Substitutions in a nanobody against sigma-70 region 2

The target is sigma-70 region 2 from Sphingobacterium spiritivorum: MPKETDYNTLSDQQLMILIGQDDYAGFTALYLRHIQELIQYARRLHTDEEESNDFVQEVFASLWMRRHELNLDTPLAWLYMSVRKQMLHSLRKTKKQRQIH

The starting binder is a nanobody of 116 residues: EVQLQASGGGLVQAGGSLRLSCAASRSLSSLPEMGWYRQAPGKQRELVASILLFGITYYPDSVKGRFAISRDNAENTVYLQMNSLKPEDTAVYYCNTKDYSREEFWGQGTQVTVSS

Folding the sequences together gives this model.
Amino acid sequence: MPKETDYNTLSDQQLMILIGQDDYAGFTALYLRHIQELIQYARRLHTDEEESNDFVQEVFASLWMRRHELNLDTPLAWLYMSVRKQMLHSLRKTKKQRQIH
Amino acid sequence: EVQLQASGGGLVQAGGSLRLSCAASRSLSSLPEMGWYRQAPGKQRELVASILLFGITYYPDSVKGRFAISRDNAENTVYLQMNSLKPEDTAVYYCNTKDYSREEFWGQGTQVTVSS
């Protein structure tokens, strides 16, 4: 079994560098490291468990899709702020739908 | 502890299709990452498809557009649909998962042979 990069020892910033170089294993390492805490954060902001999971999924998908354009000094802070943005966007849609009806 | 059972390999002509199956001993909803890897003789094992808990998928350029990973939560099974197969796809294929502690679990390999 060949020796591979031990992603568990890398900082979030080091992982983002690898992610920007299309290193999918670096991406899944960041994902596995933070996914549960981000879900818990989303649930504190929003009571719907499935929507909370969707917010977190959309944030990670966005990070991967935009990996060549993102230059993050603090990747974890960006993740938390992005989840909050998704929740606020969802609340605006819900208010708009109720106002129509 | 996760046990994975890979199946579905075989011999197929170039241009043909195969579907590999990976049955898991634990609910797929508790497995945040599942993937398919392949290893040809004399080469290193390489990732060919990955699916995350909420549906994010990844494929390297060598198989993108030809391979599709999917999950069936009711059957606790992850599939790899392989289309437009080439002799270069000949390899032993392995399924793999990582849990939230980043521990890896591997299935036994299944041989795929693509003849010209």
């Amino acid at each position: 079994m060949p020796k591979e990069t031990d992603y568990n020892t890398l900082s979030d910033q080091q992982l983002m560098i690898l992610i920007g170089q299309d290193d999918y294993a670096g991406f899944t390492a960041l994902y596995l490291r933070h996914i549960q805490e981000l879900i818990q954060y989303a649930r504190r902001l929003h009571t719907d468990e499935e929507e909370s999971n969707d917010f977190v999924q959309e944030v990670f998908a966005s990070l991967w899709m935009r990996r060549h354009e993102l230059n993050l000094d603090t990747p974890l802070a960006w993740l938390y702020m992005s989840v909050r943005k998704q929740m606020l966007h969802s609340l605006r849609k819900t208010k708009k739908q109720r106002q129509i009806h | 502890e996760v046990q994975l059972q890979a199946s579905g390999g075989g011999l197929v002509q170039a241009g043909g299709s195969l579907r590999l199956s990976c049955a898991a001993s634990r609910s797929l909803s508790s497995l945040p990452e599942m993937g398919w890897y392949r290893q040809a003789p004399g080469k290193q094992r390489e990732l060919v498809a990955s699916i995350l808990l909420f549906g994010i998928t990844y494929y390297p350029d060598s198989v993108k557009g030809r391979f599709a990973i999917s999950r069936d939560n009711a059957e606790n099974t992850v599939y790899l649909q392989m289309n437009s197969l080439k002799p270069e796809d000949t390899a032993v294929y392995y399924c793999n998962t990582k849990d939230y502690s980043r521990e890896e679990f591997w299935g036994q390999g299944t041989q795929v042979t693509v003849s010209s």

Numbering is sequential along each chain and follows no antibody scheme. The site is largely helical, combining the target's aromatic Y24, F27, Y31, F60 and W64 with aliphatic L32, I35 and I39 and polar R33, Q36 and Q57. All structures here are computer models, and all effects on binding are predicted from them, not measured. Each mutant is made from the best design so far, called the reference, and compared with it.

The first mutant changes P to W at position 32 in CDR1 and L to Y at position 52 in CDR2. The proline rests on target L32, the leucine on target F27 and Y31. Swapped into the reference, the substitutions severely impair predicted binding. No reliable pose emerges, perhaps because the larger rings do not fit.

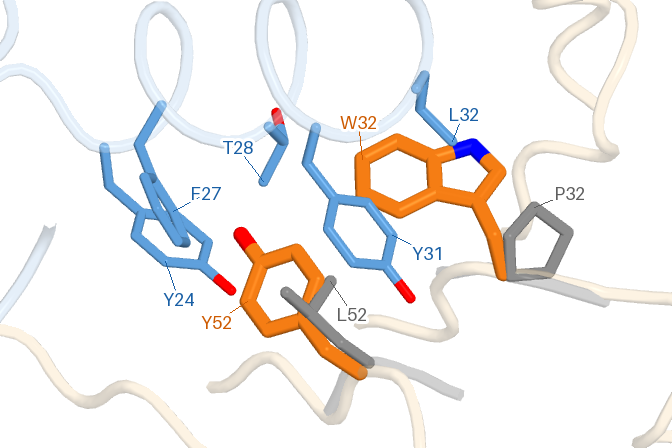
P to W at 32 and L to Y at 52 are overlaid on the reference pose, old side chains gray and new orange, with target F27, Y31 and L32 in blue. Here and below, any dashes link polar atoms that lie close in one sampled model; only those that persist from model to model count as bonds in the text.

The next mutant changes E to N at position 33 and D to Y at position 99 in CDR3. The glutamate contacts target T28, and the aspartate grazes target L32. This binder is predicted to fall far short of the reference. It cannot be placed with confidence, so the cost of losing either acid is unclear.

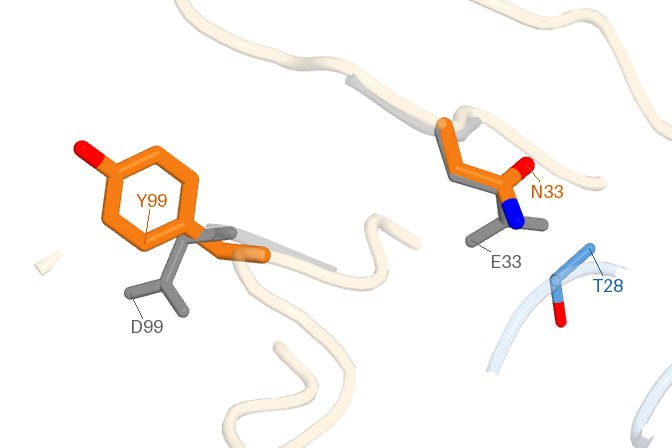
E to N at 33 and D to Y at 99 are overlaid on the reference pose near target T28.

F to W at position 54 is paired with Y to D at position 100. The CDR2 phenylalanine meets target I39, N53 and Q57, with a backbone hydrogen bond to Q57, while the CDR3 tyrosine lies against target I35 and Q36. Predicted affinity drops sharply, and the pose is uncertain. A charge beside target I35 may be costly, as may the bulkier tryptophan.

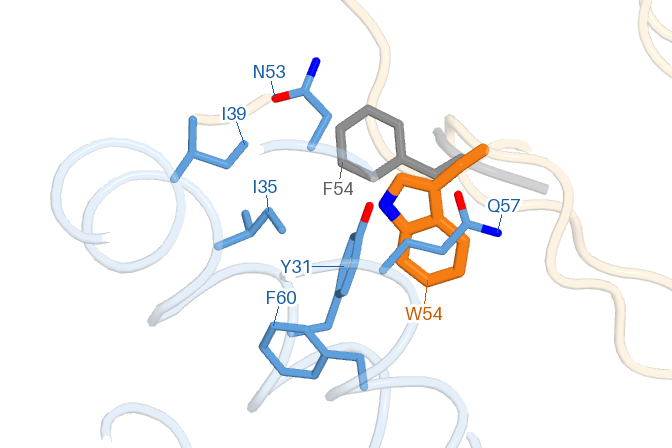
F to W at 54 is overlaid on the reference pose near target I39, N53 and Q57.

F to Y at position 54 replaces the same phenylalanine, alongside R to I at position 102. This CDR3 arginine hydrogen bonds to target N8 and touches target L32 and R33. The pair boosts predicted binding, and the mutant becomes the reference. The tyrosine keeps the old packing without the backbone hydrogen bond, and the isoleucine meets target N8, A29 and L32. Relief of repulsion from target R33 may contribute, although neither substitution is tested alone.

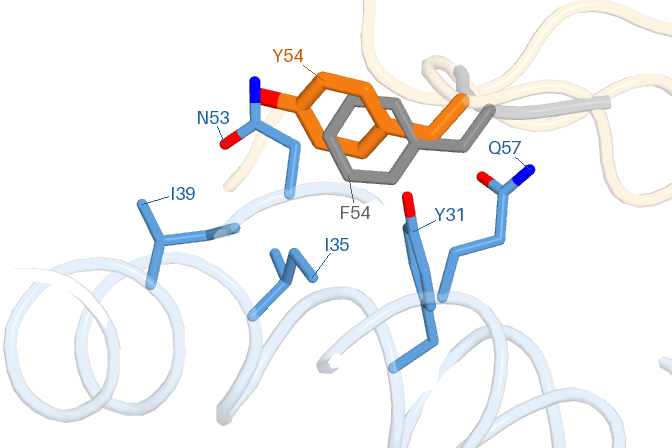
F to Y at 54 is shown with target I39, N53 and Q57.

Y to N at position 54 and I to R at position 102 then remove the ring lying on target I39, N53 and Q57 and restore arginine beside target L32. This binder is predicted to outbind the reference and takes its place. The pose shifts, and binder N54 packs against target Q57 and A61, hydrogen bonding to Q57 through both side chain and backbone. Binder P32 gains packing and a backbone hydrogen bond with target Y31, while binder E33 and L47 leave target T28 and Y24. Since the arginine again faces target R33, the gain probably comes from the asparagine and the adjusted pose.

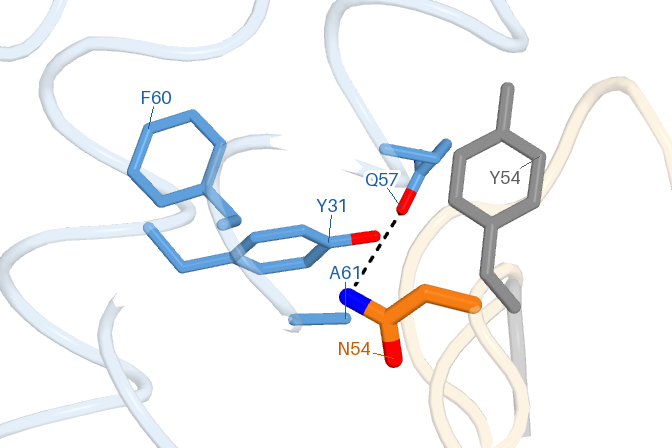
Y to N at 54 is shown in the new pose with target Y31, Q57 and A61.

On this background, P to R at position 32 accompanies Y to P at position 100. The original proline contacts target Y31 and L32, and the tyrosine now spans target I35, Q36 and I39. Predicted affinity falls steeply, with no dependable pose. Proline may distort CDR3, and arginine may be too long for the CDR1 position.

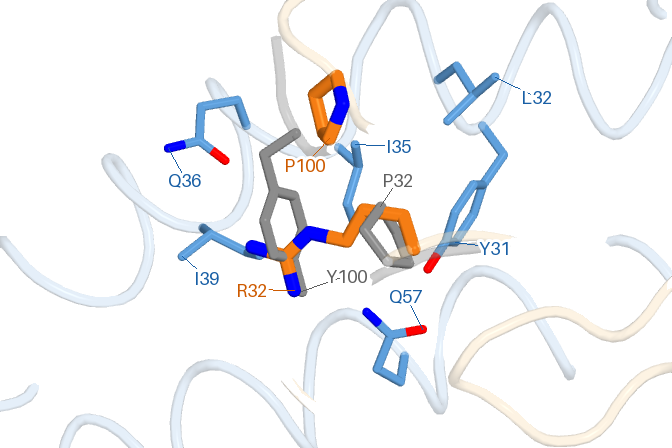
P to R at 32 and Y to P at 100 are shown with target Y31, L32 and I35.

I to S at position 56 and Y to R at position 58 alter CDR2, where the isoleucine touches target F27, A61 and W64 and the tyrosine target Y24. Together they greatly weaken modelled binding. The nanobody sits differently, its serine skimming target Q36 and I39 and its arginine reaching target E50 and forming a salt bridge with target D54. These polar contacts apparently cannot replace the hydrophobic packing.

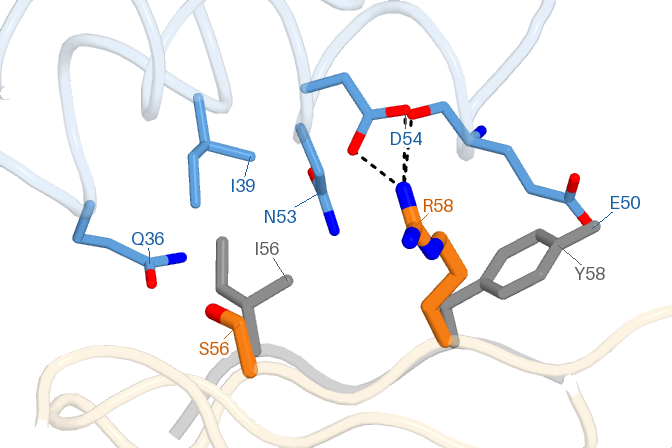
I to S at 56 and Y to R at 58 are shown in the new pose with target Q36, I39, E50 and D54.

L to G at position 52 and L to V at position 53 shorten neighbouring leucines, the first on target F27 and Y31, the second on target Q57. The mutant is expected to underperform the reference by a wide margin. No convincing pose is found, plausibly because glycine leaves the aromatic rings uncovered or valine strains the loop.

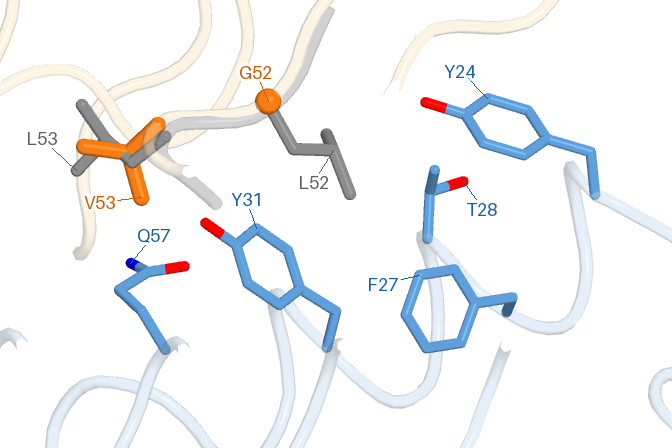
L to G at 52 and L to V at 53 are overlaid on the reference pose near target F27, Y31 and Q57.

S to T at position 50 comes with Y to W at position 100. The CDR2 serine hydrogen bonds to target Y24, and the tyrosine covers target I35, Q36 and I39. Predicted affinity is much lower, and the pose is unresolved. Both substitutions add bulk with similar chemistry, suggesting limited room at one position or both.

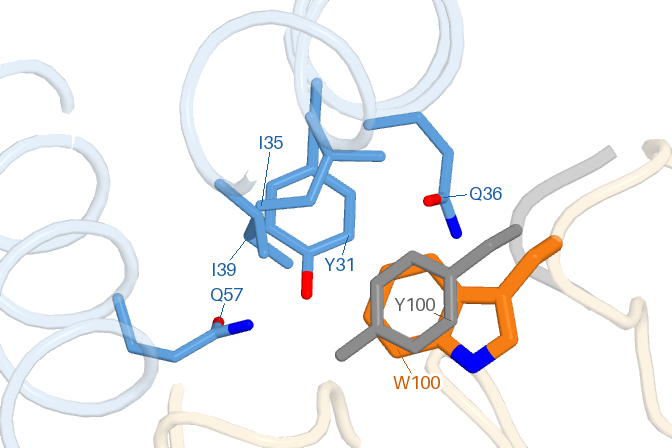
Y to W at 100 is shown with target I35, Q36 and I39.

P to A at position 32 and S to F at position 101 replace the proline on target Y31 and L32 and a serine that brushes target Q36. The pair strongly impairs computed binding and leaves no trustworthy pose. Alanine may loosen CDR1, or phenylalanine may crowd the edge of the interface.

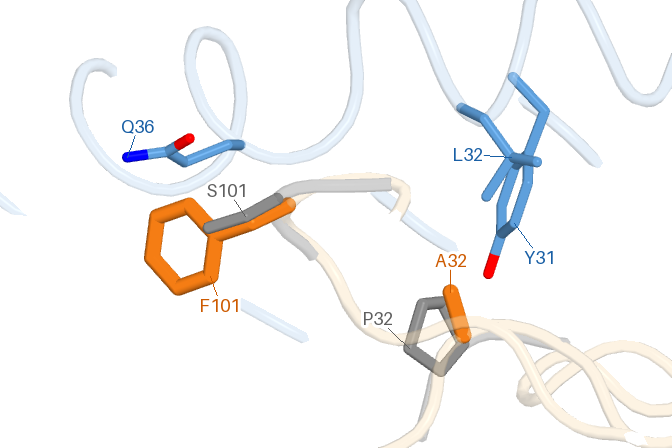
P to A at 32 and S to F at 101 are shown with target Y31, L32 and Q36.

L to G at position 53 and N to L at position 54 change residues that both contact target Q57. This binder is predicted to trail far behind the reference. The glycine makes a backbone hydrogen bond to target Y31, but binder P32 loses its own, and the new leucine scarcely reaches target D54 and Q57. Losing the hold on Q57 is a likely cause.

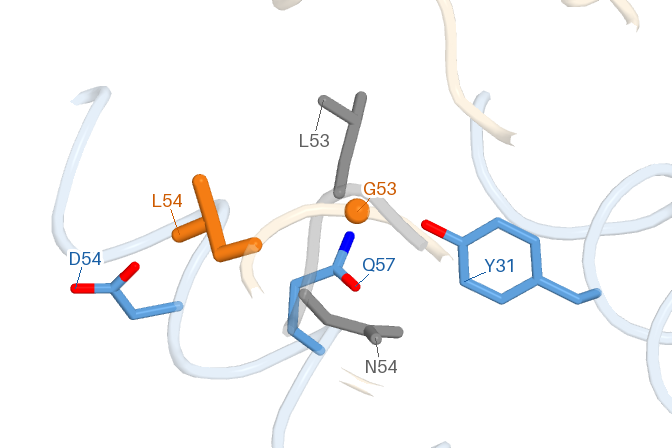
L to G at 53 and N to L at 54 are shown in the new pose with target Y31, D54 and Q57.

I to L at position 56 and Y to F at position 100 reshape the side chain on target F27, A61 and W64 and remove the hydroxyl from the ring on target I35, Q36 and I39. Predicted affinity goes down markedly. The leucine retains target F27 and W64, the phenylalanine only target I35. Exact shape seems to matter, beyond hydrophobicity alone.

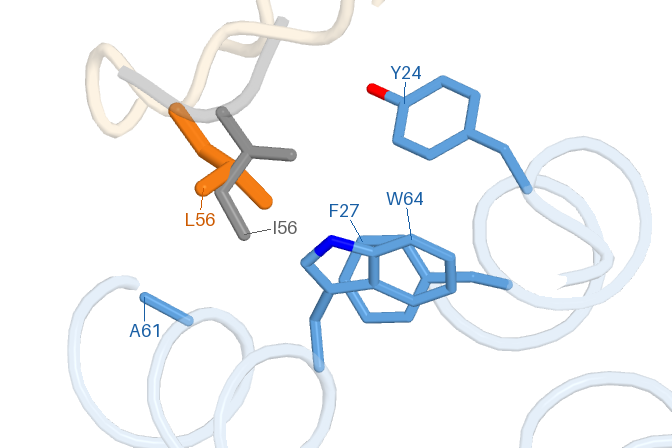
I to L at 56 is shown with target F27, A61 and W64.

P to A at position 32 and Y to F at position 100 are next combined, altering contacts with target Y31 and L32 and with target I35, Q36 and I39. They greatly reduce predicted binding. Alanine keeps the backbone hydrogen bond but not the packing, phenylalanine misses target Q36, and binder N54 loses its side-chain hydrogen bond. Small local losses appear to spread across the interface.

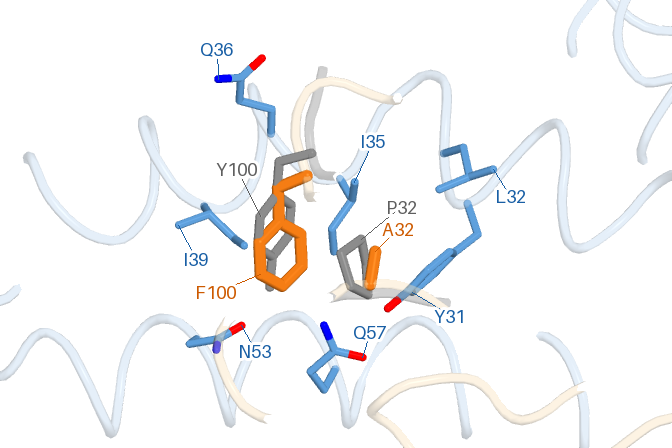
P to A at 32 and Y to F at 100 are shown with target Y31, L32, I35 and I39.

L to F at position 53 and N to D at position 54 again change the residues facing target Q57. The mutant is predicted to bind far less well than the reference, and it has no settled pose. Aspartate adds a charge and lacks the amide's hydrogen bond donor, though the larger neighbour could equally be responsible.

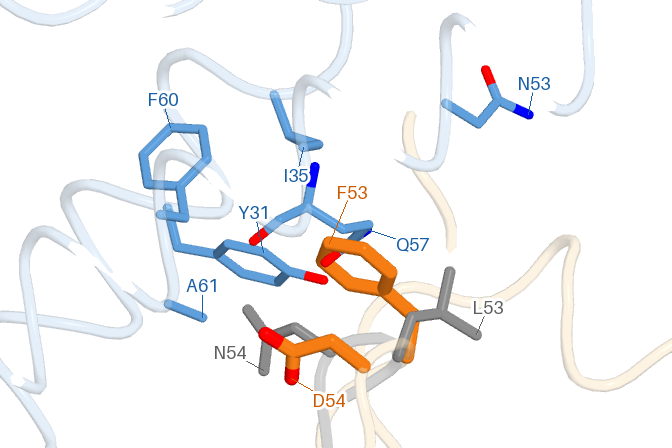
L to F at 53 and N to D at 54 are overlaid on the reference pose near target Y31, Q57 and A61.

L to S at position 52 and N to H at position 54 replace the leucine on target F27 and Y31 and the asparagine bonded to target Q57. Predicted affinity declines steeply, without a credible pose. Serine probably covers the aromatic rings poorly, and histidine may not reproduce the amide's geometry.

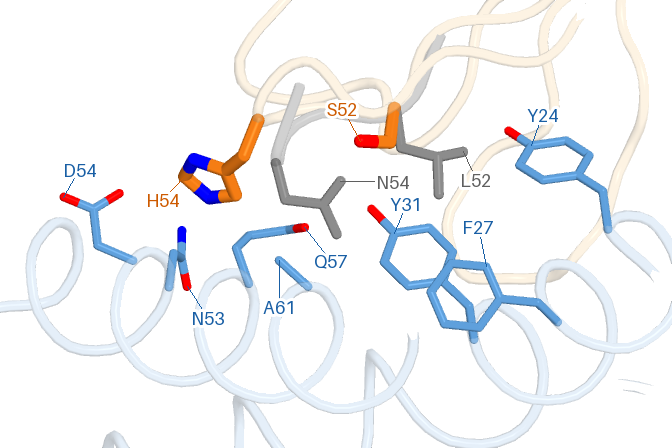
L to S at 52 and N to H at 54 are overlaid on the reference pose near target F27, Y31 and Q57.

K to N at position 98 joins Y to F at position 100 in CDR3. The lysine lies on target L32, the tyrosine on target I35, Q36 and I39. The substitutions substantially impair modelled binding. In a different pose, the asparagine has no stable partner and the phenylalanine moves to target Y24, F27, Y31 and W64. The original pair may help keep CDR3 in register.

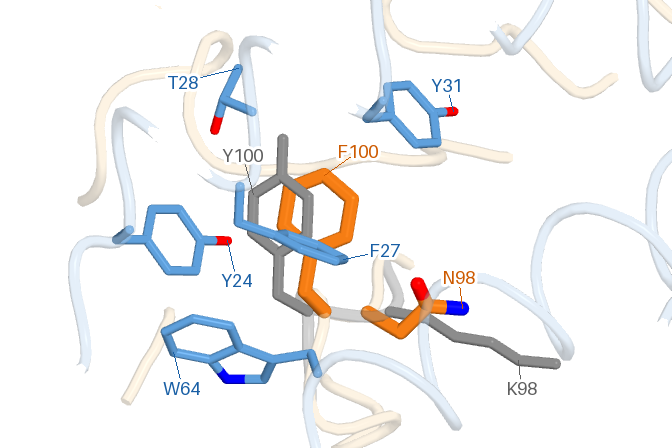
K to N at 98 and Y to F at 100 are shown in the new pose with target Y24, F27, Y31 and W64.

L to I at position 52 and I to E at position 56 alter residues that share target F27 and also touch target Y31 and W64, respectively. This binder is expected to be much weaker than the reference. Its placement is uncertain, but burying glutamate among aromatic rings is probably unfavourable, and the altered branching may add to the cost.

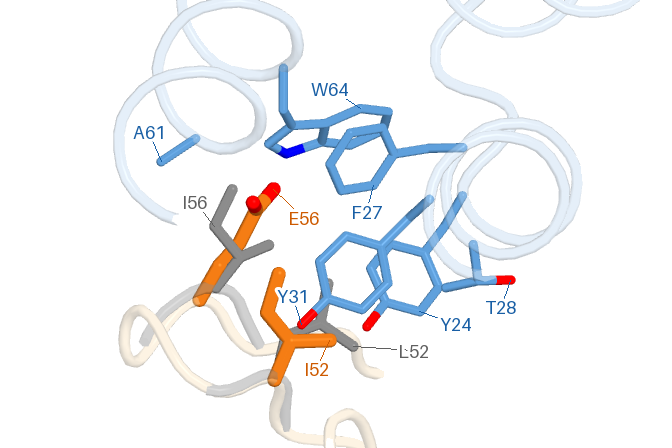
L to I at 52 and I to E at 56 are overlaid on the reference pose near target F27, Y31 and W64.

The best design overall is the fifth mutant: EVQLQASGGGLVQAGGSLRLSCAASRSLSSLPEMGWYRQAPGKQRELVASILLNGITYYPDSVKGRFAISRDNAENTVYLQMNSLKPEDTAVYYCNTKDYSREEFWGQGTQVTVSS

It differs from the start only by F to N at position 54, so that substitution accounts for its much stronger predicted binding. Its interface is modelled with moderate confidence.

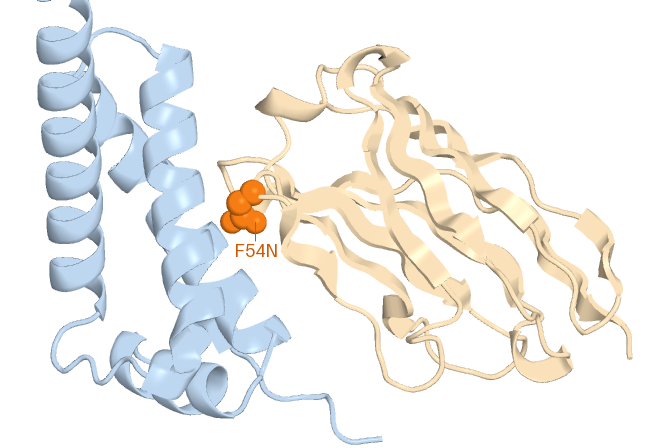
The whole complex shows the target in pale blue and the binder in pale orange, with F to N at 54 as orange spheres.

The predictions favour a small neutral amide at binder position 54, hydrogen bonded to target Q57, with binder L53 packed alongside. They favour aliphatic L52 and I56 over the target's F27, Y31 and W64, and binder S50 and Y58 against target Y24. Binder P32 fits against target Y31 and L32, binder Y100 spans target I35, Q36 and I39, and the long binder side chains K98 and R102 rest on target L32. The models argue against charged or much smaller residues at the hydrophobic contacts, added bulk at binder positions 32, 50 and 52, and even conservative replacement of binder Y100. Because these substitutions come in pairs, each individual caution is less certain than the preference for asparagine over phenylalanine at position 54.